# A minibinder against a phage SaV-like protein

The target is the SaV-like protein of an uncultured Caudovirales phage: MEPVSPSNFDEWKHHPVTKRLMKSLSNDREAMKEGLINGSFEDEAEVKGRCRAIAIILNLEYEDLFDPIQKKETSYE

The starting binder has 79 residues: MSKKEKEKEKEEEKFLELYAKILRLIFRKFFKKGRKDAKFAKELFIKFAESTGEYGKKLKKVINKVFDEVEEEAKKASQ

Predicted complex (target, then binder):
């Protein structure tokens, strides 16, 4: 019905439930990064992709909701 | 039904509506990246919803509904 406003996004981002979600995701991403360093994963490309997906959510800004994922989201492109 | 219970239900409905709006945009973004990435994002939100107690069941339903709607959109766009 109504599009998402910047105020809606801020309300969502700062909601206590969302803050818990973000903390859980951050912890998961740190664990995945540690496993990659230790060589613990059979499919490292898959795990790297998952880490990037989590990072997209963790670093989400209002403007990012409307743009395709861009070069700035990857360290090499 | 008590006044307190009515206020709780209203706040819960507002919360669920807010999440539906945001999740739709998040899933659209991920489907543009790839279907596998979108499925993984769904799994993250479902796992979290399962950990949130009373909100968890309702939030899980919202996540599944919104994902299916966006998945259908993505299928039409690609095929």
């Amino acid at each position: 019905m109504e599009p998402v406003s910047p105020s809606n996004f801020d309300e969502w981002k700062h909601h206590p439930v969302t803050k818990r979600l973000m903390k859980s995701l951050s912890n998961d991403r740190e664990a995945m990064k540690e496993g990659l360093i230790n060589g613990s994963f059979e499919d490292e490309a898959e795990v790297k992709g998952r880490c990037r997906a989590i990072a997209i959510i963790l670093n989400l800004e209002y403007e990012d909701l409307f743009d395709p994922i861009q070069k700035k989201e990857t360290s090499y492109e | 039904m008590s006044k307190k219970e009515k206020e709780k239900e209203k706040e819960e409905e507002k919360f669920l509506e807010l999440y539906a709006k945001i999740l739709r945009l998040i899933f659209r973004k991920f489907f543009k990246k790839g279907r596998k990435d979108a499925k993984f994002a769904k799994e993250l939100f479902i796992k979290f919803a399962e950990s949130t107690g009373e909100y968890g069941k309702k939030l899980k339903k919202v996540i599944n509904k919104v994902f299916d709607e966006v998945e259908e959109e993505a299928k039409k766009a690609s095929q």

The site is largely helical. Binder helix 1 lies across a hydrophobic surface that includes target Val4, Trp12, Val17, Ile56, Ile57 and Leu65, while helix 2 covers target Leu21, Leu25, Arg50 and Ile54.

All structures and outcomes here come from computation, and none from an assay. Each mutant is built from the reference, the best design so far, and replaces it only if predicted to bind better.

## Helix 1 and the neighbouring face of helix 2

The F15H/F30Y mutant, set against the reference, is predicted to be a weaker binder. Binder His15 hydrogen-bonds to target His15 but loses the phenylalanine's contact with target Val17. Binder Tyr30 keeps its hydrophobic neighbours and bonds to the backbone of target Ala53. The new hydrogen bonds may not repay the cost of burying polar groups.

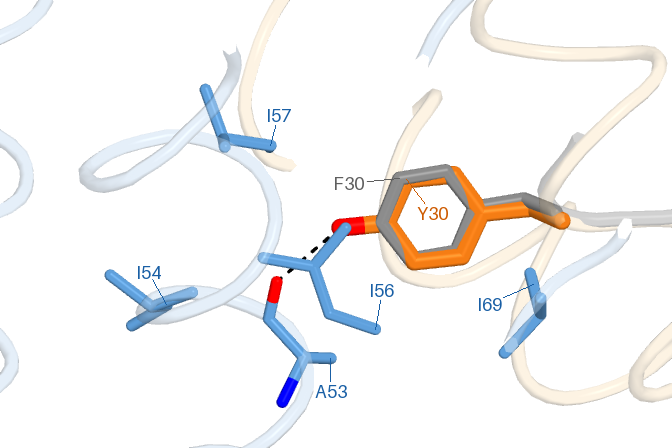
F30Y beside target Ala53, Ile56 and Ile57, with the old side chain gray, the new one orange and target residues blue. Dashes in these pictures mark polar contacts in a single prediction; some don't hold up in repeat predictions, and the text doesn't count them.

Carrying K14R and K21Q, the binder is expected to bind about as well as the reference. Binder Arg14 preserves the salt bridge to target Glu11. Binder Gln21 still meets target Val4 and adds target Met1 and a hydrogen bond to the Glu2 backbone. Elsewhere, binder Lys29 loses its packing against target Asp64.

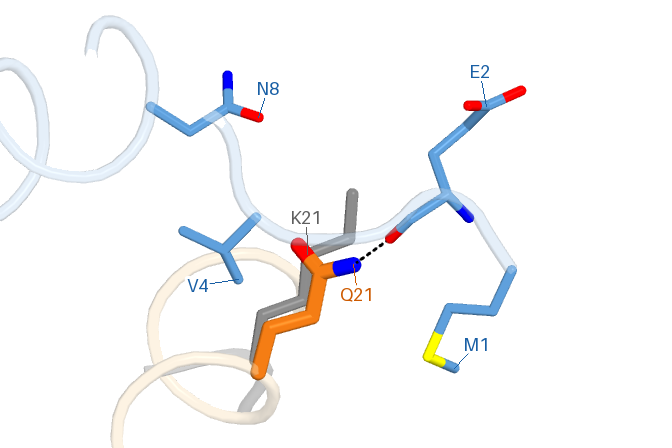
K21Q with target Met1, Glu2, Val4 and Asn8.

K36H with F48I versus the reference: roughly equivalent in predicted binding. Binder His36 hydrogen-bonds to target Glu46, where lysine had no lasting partner. Binder Ile48 keeps target Leu21 but gives up Val17 and Arg20, and binder Lys29 again eases off target Asp64. Gain and loss may cancel.

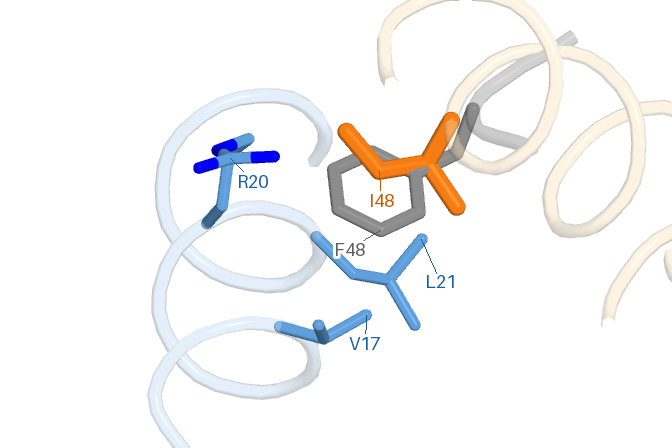
F48I with target Val17, Arg20 and Leu21.

Introducing K14R, L25W and F40Q leaves predicted affinity about unchanged. Binder Arg14 loses the bridge to target Glu11, and binder Trp25 keeps target Leu65 and Phe66 but not Val4. Binder Gln40 trades contact with target Arg50, Ala53 and Ile54 for hydrogen bonds to Glu46, which may compensate for the missing ring.

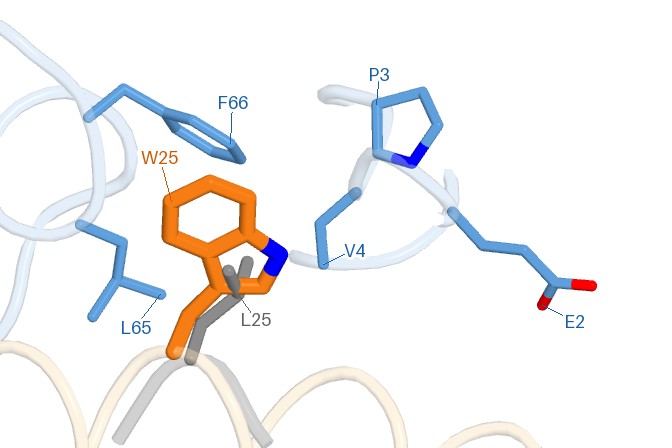
L25W with target Val4, Leu65 and Phe66.

## Around target Trp12 and Leu21

The Y19H/L44D mutant looks, in the prediction, like a better binder than the reference. Binder His19 stays against target Trp12 and hydrogen-bonds to it, whereas tyrosine bonded to target Thr18. Binder Asp44 touches target Leu25 and Ile54, as leucine did. Elsewhere, binder Phe15 reaches target Trp12, binder Phe40 reaches target Glu46, and binder Glu43 forms a salt bridge with target Arg50. The helices may settle more snugly, though neither edit can be credited alone. Both are carried forward.

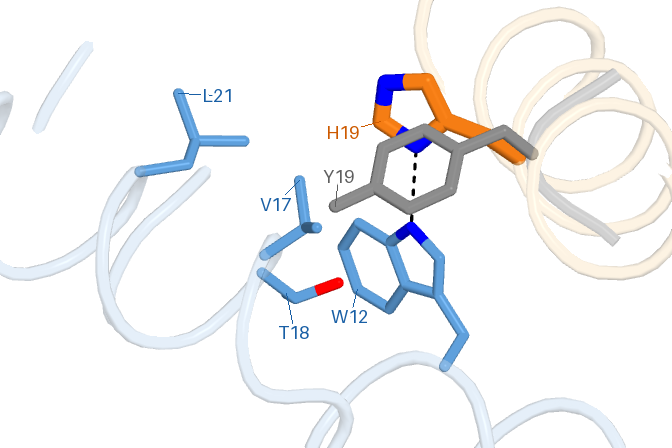
Y19H with target Trp12, Val17, Thr18 and Leu21.

Set against this new reference, the K3E/E12F/H19W mutant is a weaker binder in the model. Binder positions 3 and 12 make no lasting target contact before or after. Binder Trp19 reaches target Leu21 but loses the hydrogen bond to target Trp12, while binder Phe48 and Tyr55 lose target Ser24 and Val17, respectively. The bulky indole may wedge the surfaces apart.

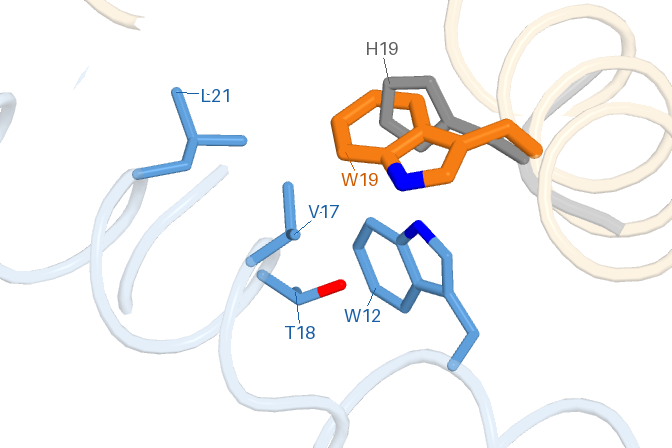
H19W with target Trp12, Val17, Thr18 and Leu21.

With H19M, E43Y and K47H, the binder is predicted to bind much like the reference. Binder Met19 rests on target Trp12 without a hydrogen bond. Salt bridges give way to packing between binder Tyr43 and target Arg50, and to a hydrogen bond between binder His47 and target Asp28. Keeping the same partners may be enough here.

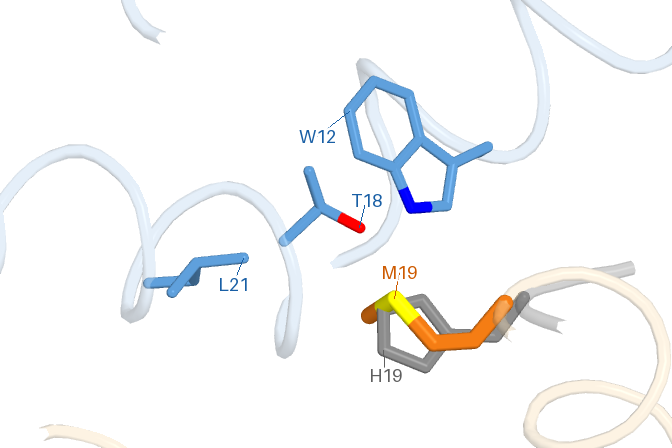
H19M with target Trp12, Thr18 and Leu21.

L25S with F30W versus the reference: far weaker predicted binding. Binder Ser25, small and polar, retains target Leu65 but loses Val4 and Phe66. Binder Trp30, despite its size, loses target Ile56, and binder Ile26 parts from target Trp12. One edit plausibly underfills its site while the other overfills.

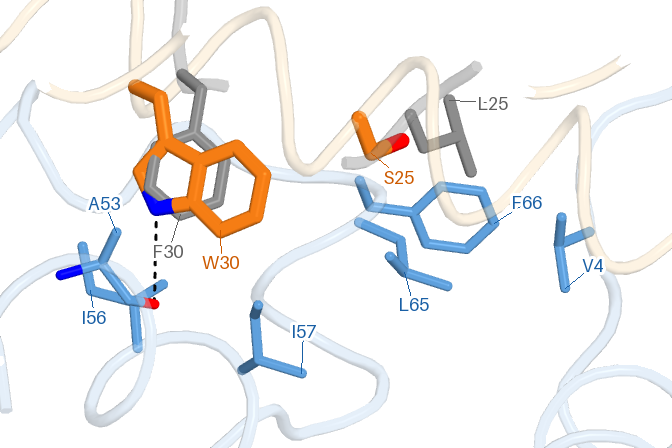
F30W and L25S with target Val4, Ala53, Ile56, Ile57, Leu65 and Phe66.

Introducing I22V, L25R and F48W decreases computed affinity. The shorter binder Val22 loses target Phe9. Binder Arg25 bonds to the backbone of target Leu65 but abandons Val4 and Phe66. Binder Trp48 keeps the phenylalanine's partners, so thinner hydrophobic packing along helix 1 is the likelier cause.

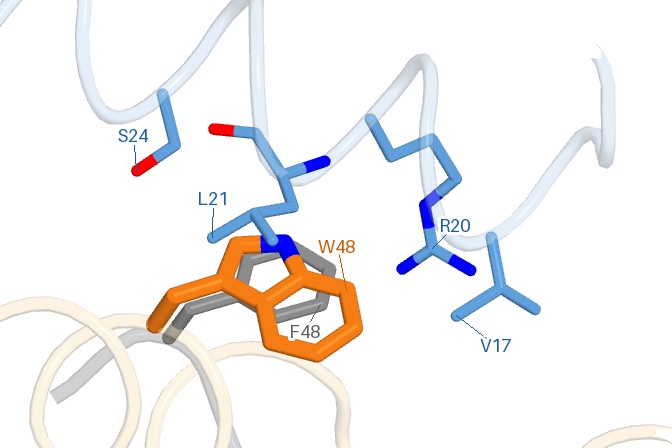
F48W with target Val17, Arg20, Leu21 and Ser24.

## The target's N-terminus and the Arg50 edge

The K21R/E43D/Y55L mutant looks like a better binder than the reference, as modelled. Binder Lys21 only grazed target Glu2 and Val4, whereas arginine hydrogen-bonds to target Asn8 and the Pro3 backbone. Its branched guanidinium suits such neighbouring acceptors. Binder Asp43 loses the bridge to target Arg50, and binder Leu55 keeps target Val17. The arginine is a plausible source of the gain, but is not tested alone. All three edits enter the reference.

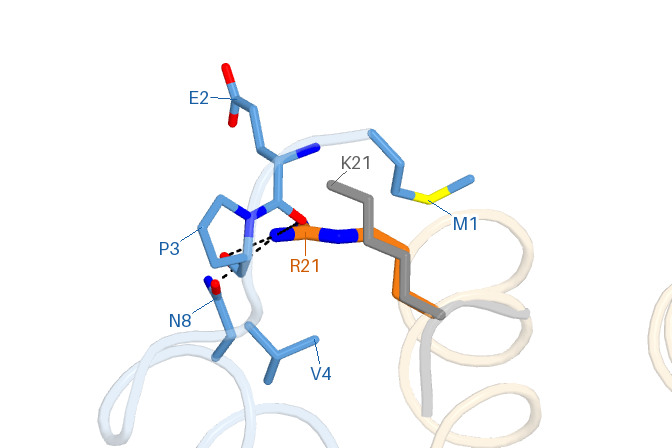
K21R with target Glu2, Pro3, Val4 and Asn8.

The R24W/F40S mutant, set against the updated reference, is predicted to be a much weaker binder. Binder Trp24 leans on target Met1, which arginine only brushed, and binder Arg21 swaps its bond to target Pro3 for a salt bridge with target Glu2. Binder Phe40 covered target Glu46, Gly49 and Arg50, but serine scarcely reaches the last of these, probably leaving the patch bare.

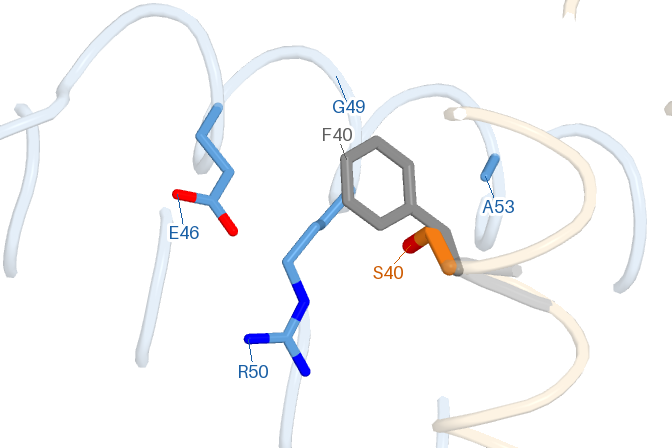
F40S with target Glu46, Gly49, Arg50 and Ala53.

## The hydrophobic patches at target Val17, Ile57 and Leu65

Carrying F15L and L25R, the binder is expected to bind far worse than the reference. Binder Leu15 loses target Trp12 and Val17. Binder Arg25 gains a salt bridge to target Asp67 but again loses Val4 and Phe66, and binder Arg21 and Lys29 lose their bonds to the target backbone. A new charge pair seems a poor exchange for these contacts.

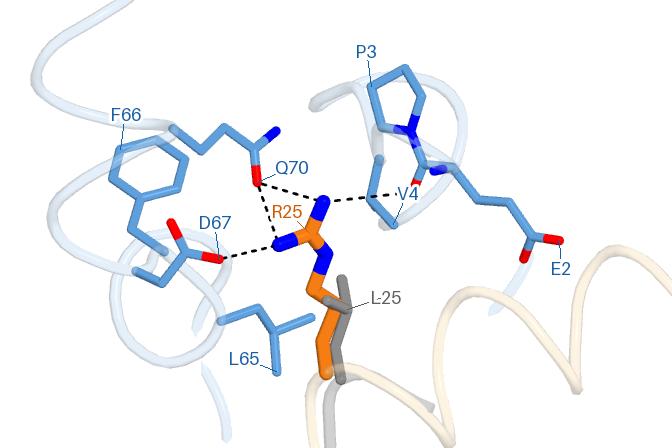
L25R with target Val4, Leu65, Phe66 and Asp67.

F15S with R28N versus the reference: much weaker, by prediction. Binder position 28 has no stable partner either way. Binder Ser15 hydrogen-bonds to target His15 but cannot span target Trp12 and Val17. Binder His19 switches its bond from target Trp12 to Thr18, and binder Leu55 loses target Val17, suggesting that the phenyl ring also organizes its neighbours.

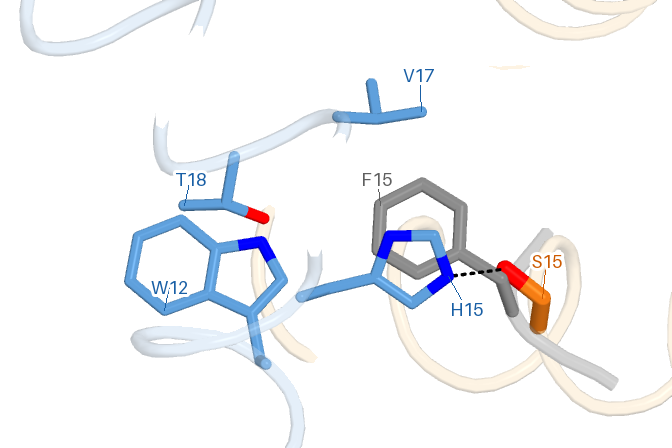
F15S with target Trp12, His15, Val17 and Thr18.

Introducing K14R and F30Y sharply lowers predicted affinity. Binder Arg14 turns a glancing contact with target Glu11 into a salt bridge. Binder Tyr30 keeps target Ala53, Ile56 and Ile57 and again bonds to the Ala53 backbone, while binder Leu25 loses target Phe66. These contacts hardly explain so large a drop, although burying the hydroxyl may be costly.

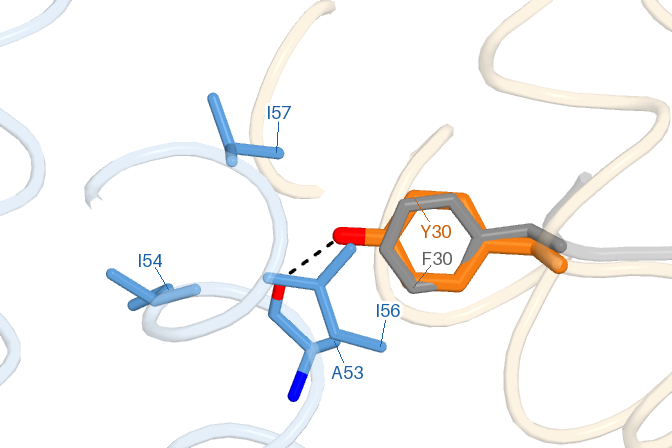
F30Y with target Ala53, Ile54, Ile56 and Ile57.

The K14R/F45H/K47Y mutant looks, in the model, like a far worse binder than the reference. Binder Arg14 again pairs with target Glu11, but binder Tyr47 forfeits the salt bridge to target Asp28. Binder His45 keeps target Leu21 and loses Ile57. Both the lost charge and a polar ring among aliphatic side chains could contribute.

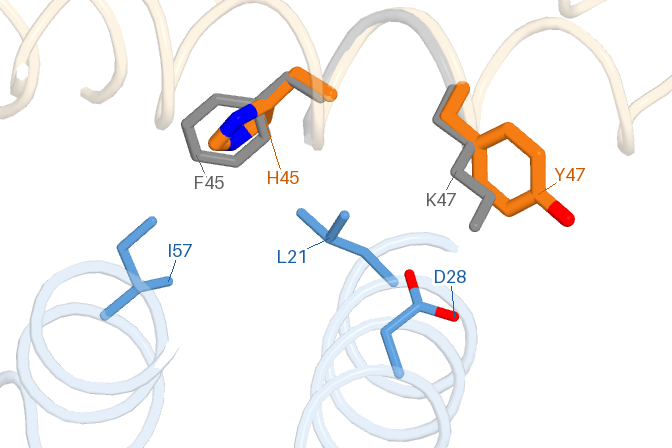
F45H and K47Y with target Leu21, Asp28 and Ile57.

Set against the reference, the R21S/L25W mutant is computed to be a weaker binder. Binder Ser21 loses the hydrogen bonds to target Pro3 and Asn8 and merely skims Val4. Binder Trp25 keeps leucine's partners, adding target Met1 and a bond to the Glu2 backbone. Since this tryptophan was tolerated earlier, suspicion falls on the missing arginine.

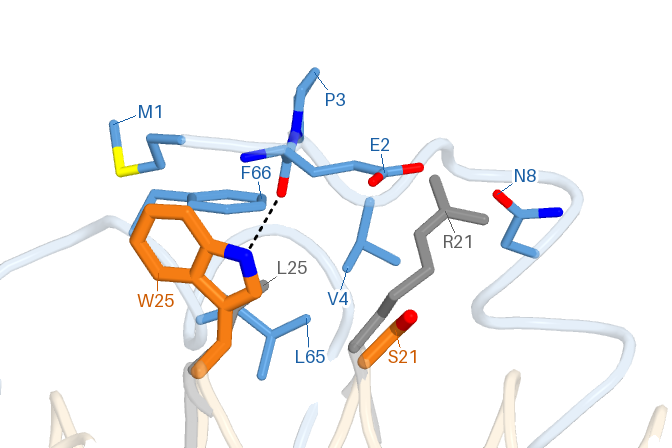
L25W and R21S with target Met1, Glu2, Pro3, Val4, Asn8, Leu65 and Phe66.

With F15L and F48I, the binder is predicted to bind far worse than the reference. Binder Leu15 loses target Trp12. Binder Ile48 gains target Leu25 but drops Val17 and Arg20, and binder Leu55 also leaves target Val17. F48I was tolerated in an earlier mutant, which points toward F15L or the loss of both rings together.

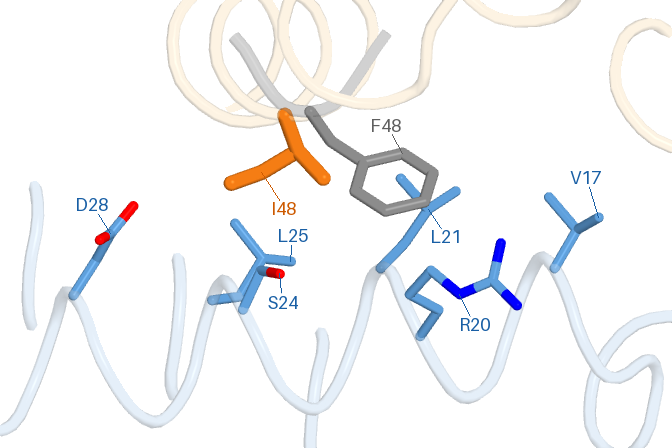
F48I with target Val17, Arg20, Leu21, Ser24 and Leu25.

## Around target Ala53

R21Q with F30W versus the reference: far weaker computed binding. Binder Gln21 touches target Val4 but lacks arginine's hydrogen bonds. Binder Trp30 keeps the old ring's partners, yet binder Ile26, Lys29 and Lys33 lose packing against target Trp12, Asp64 and Ile56, respectively. The larger ring may lift this stretch of helix 1.

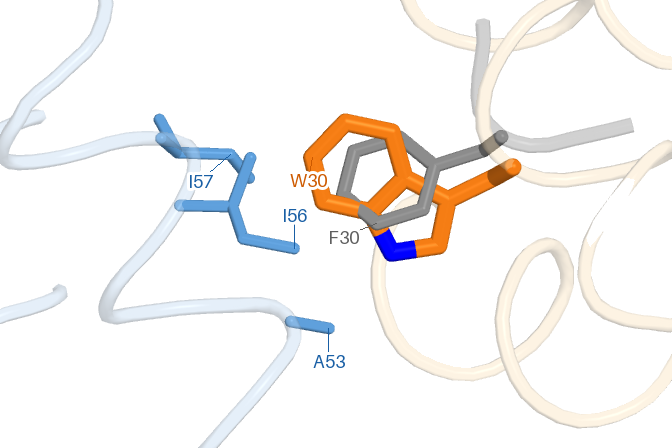
F30W with target Ala53, Ile56 and Ile57.

Introducing D37M and T52Q increases predicted affinity. Binder Asp37 had no lasting contact, whereas the flexible, nonpolar methionine lies against target Arg52 and Ala53. Binder Gln52 is long enough to hydrogen-bond to target Arg20, which threonine hardly reached. Binder Leu25 loses target Phe66, but either new contact, or both, may outweigh that. Both edits are kept.

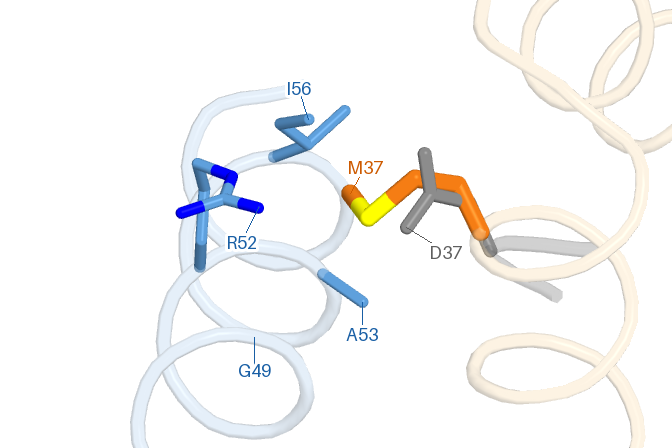
D37M with target Gly49, Arg52, Ala53 and Ile56.

## The whole interface

The best design carries Y19H, K21R, D37M, E43D, L44D, T52Q and Y55L. Its interface is modelled with confidence, and it is predicted to bind far better than the start.

Its sequence is: MSKKEKEKEKEEEKFLELHARILRLIFRKFFKKGRKMAKFAKDDFIKFAESQGELGKKLKKVINKVFDEVEEEAKKASQ

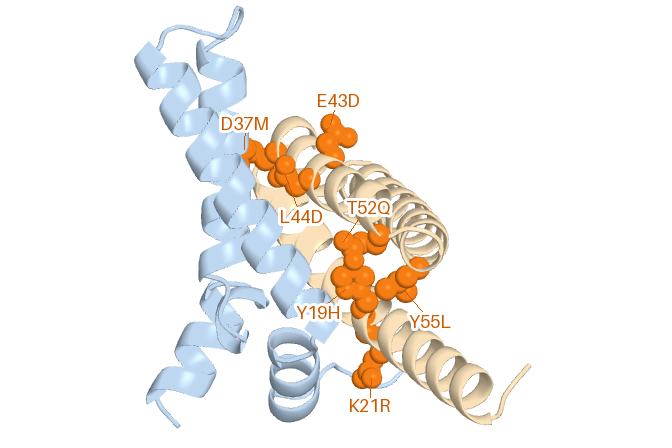
The final complex, with the target pale blue, the binder pale orange and side chains that differ from the start as orange spheres.

Because every mutant combines edits, the preferences of single positions are inferences. The predictions favor a hydrophobic core: binder Phe15 over target Trp12 and Val17, binder Phe30 against target Ala53, Ile56 and Ile57, and binder Phe45 between target Leu21 and Ile57, supported by binder Ile22 and Leu25. Binder Phe40 and Phe48 extend this surface, with some latitude: glutamine at 40, isoleucine at 48 and tryptophan at 25 each appear in a tolerated combination.

Around the core, the predictions favor a moderately sized residue such as histidine at binder position 19 beside target Trp12, and arginine at 21 for target Pro3 and Asn8. They also favor reach along helix 2, with methionine at 37 for target Arg52 and Ala53 and glutamine at 52 for target Arg20.

They disfavor smaller or more polar residues at binder position 15, tyrosine or tryptophan at 30, tryptophan at 19, serine or arginine at 25, serine at 40 and histidine at 45. Above all, they favor keeping the core's close nonpolar fit and adding polar contacts around it.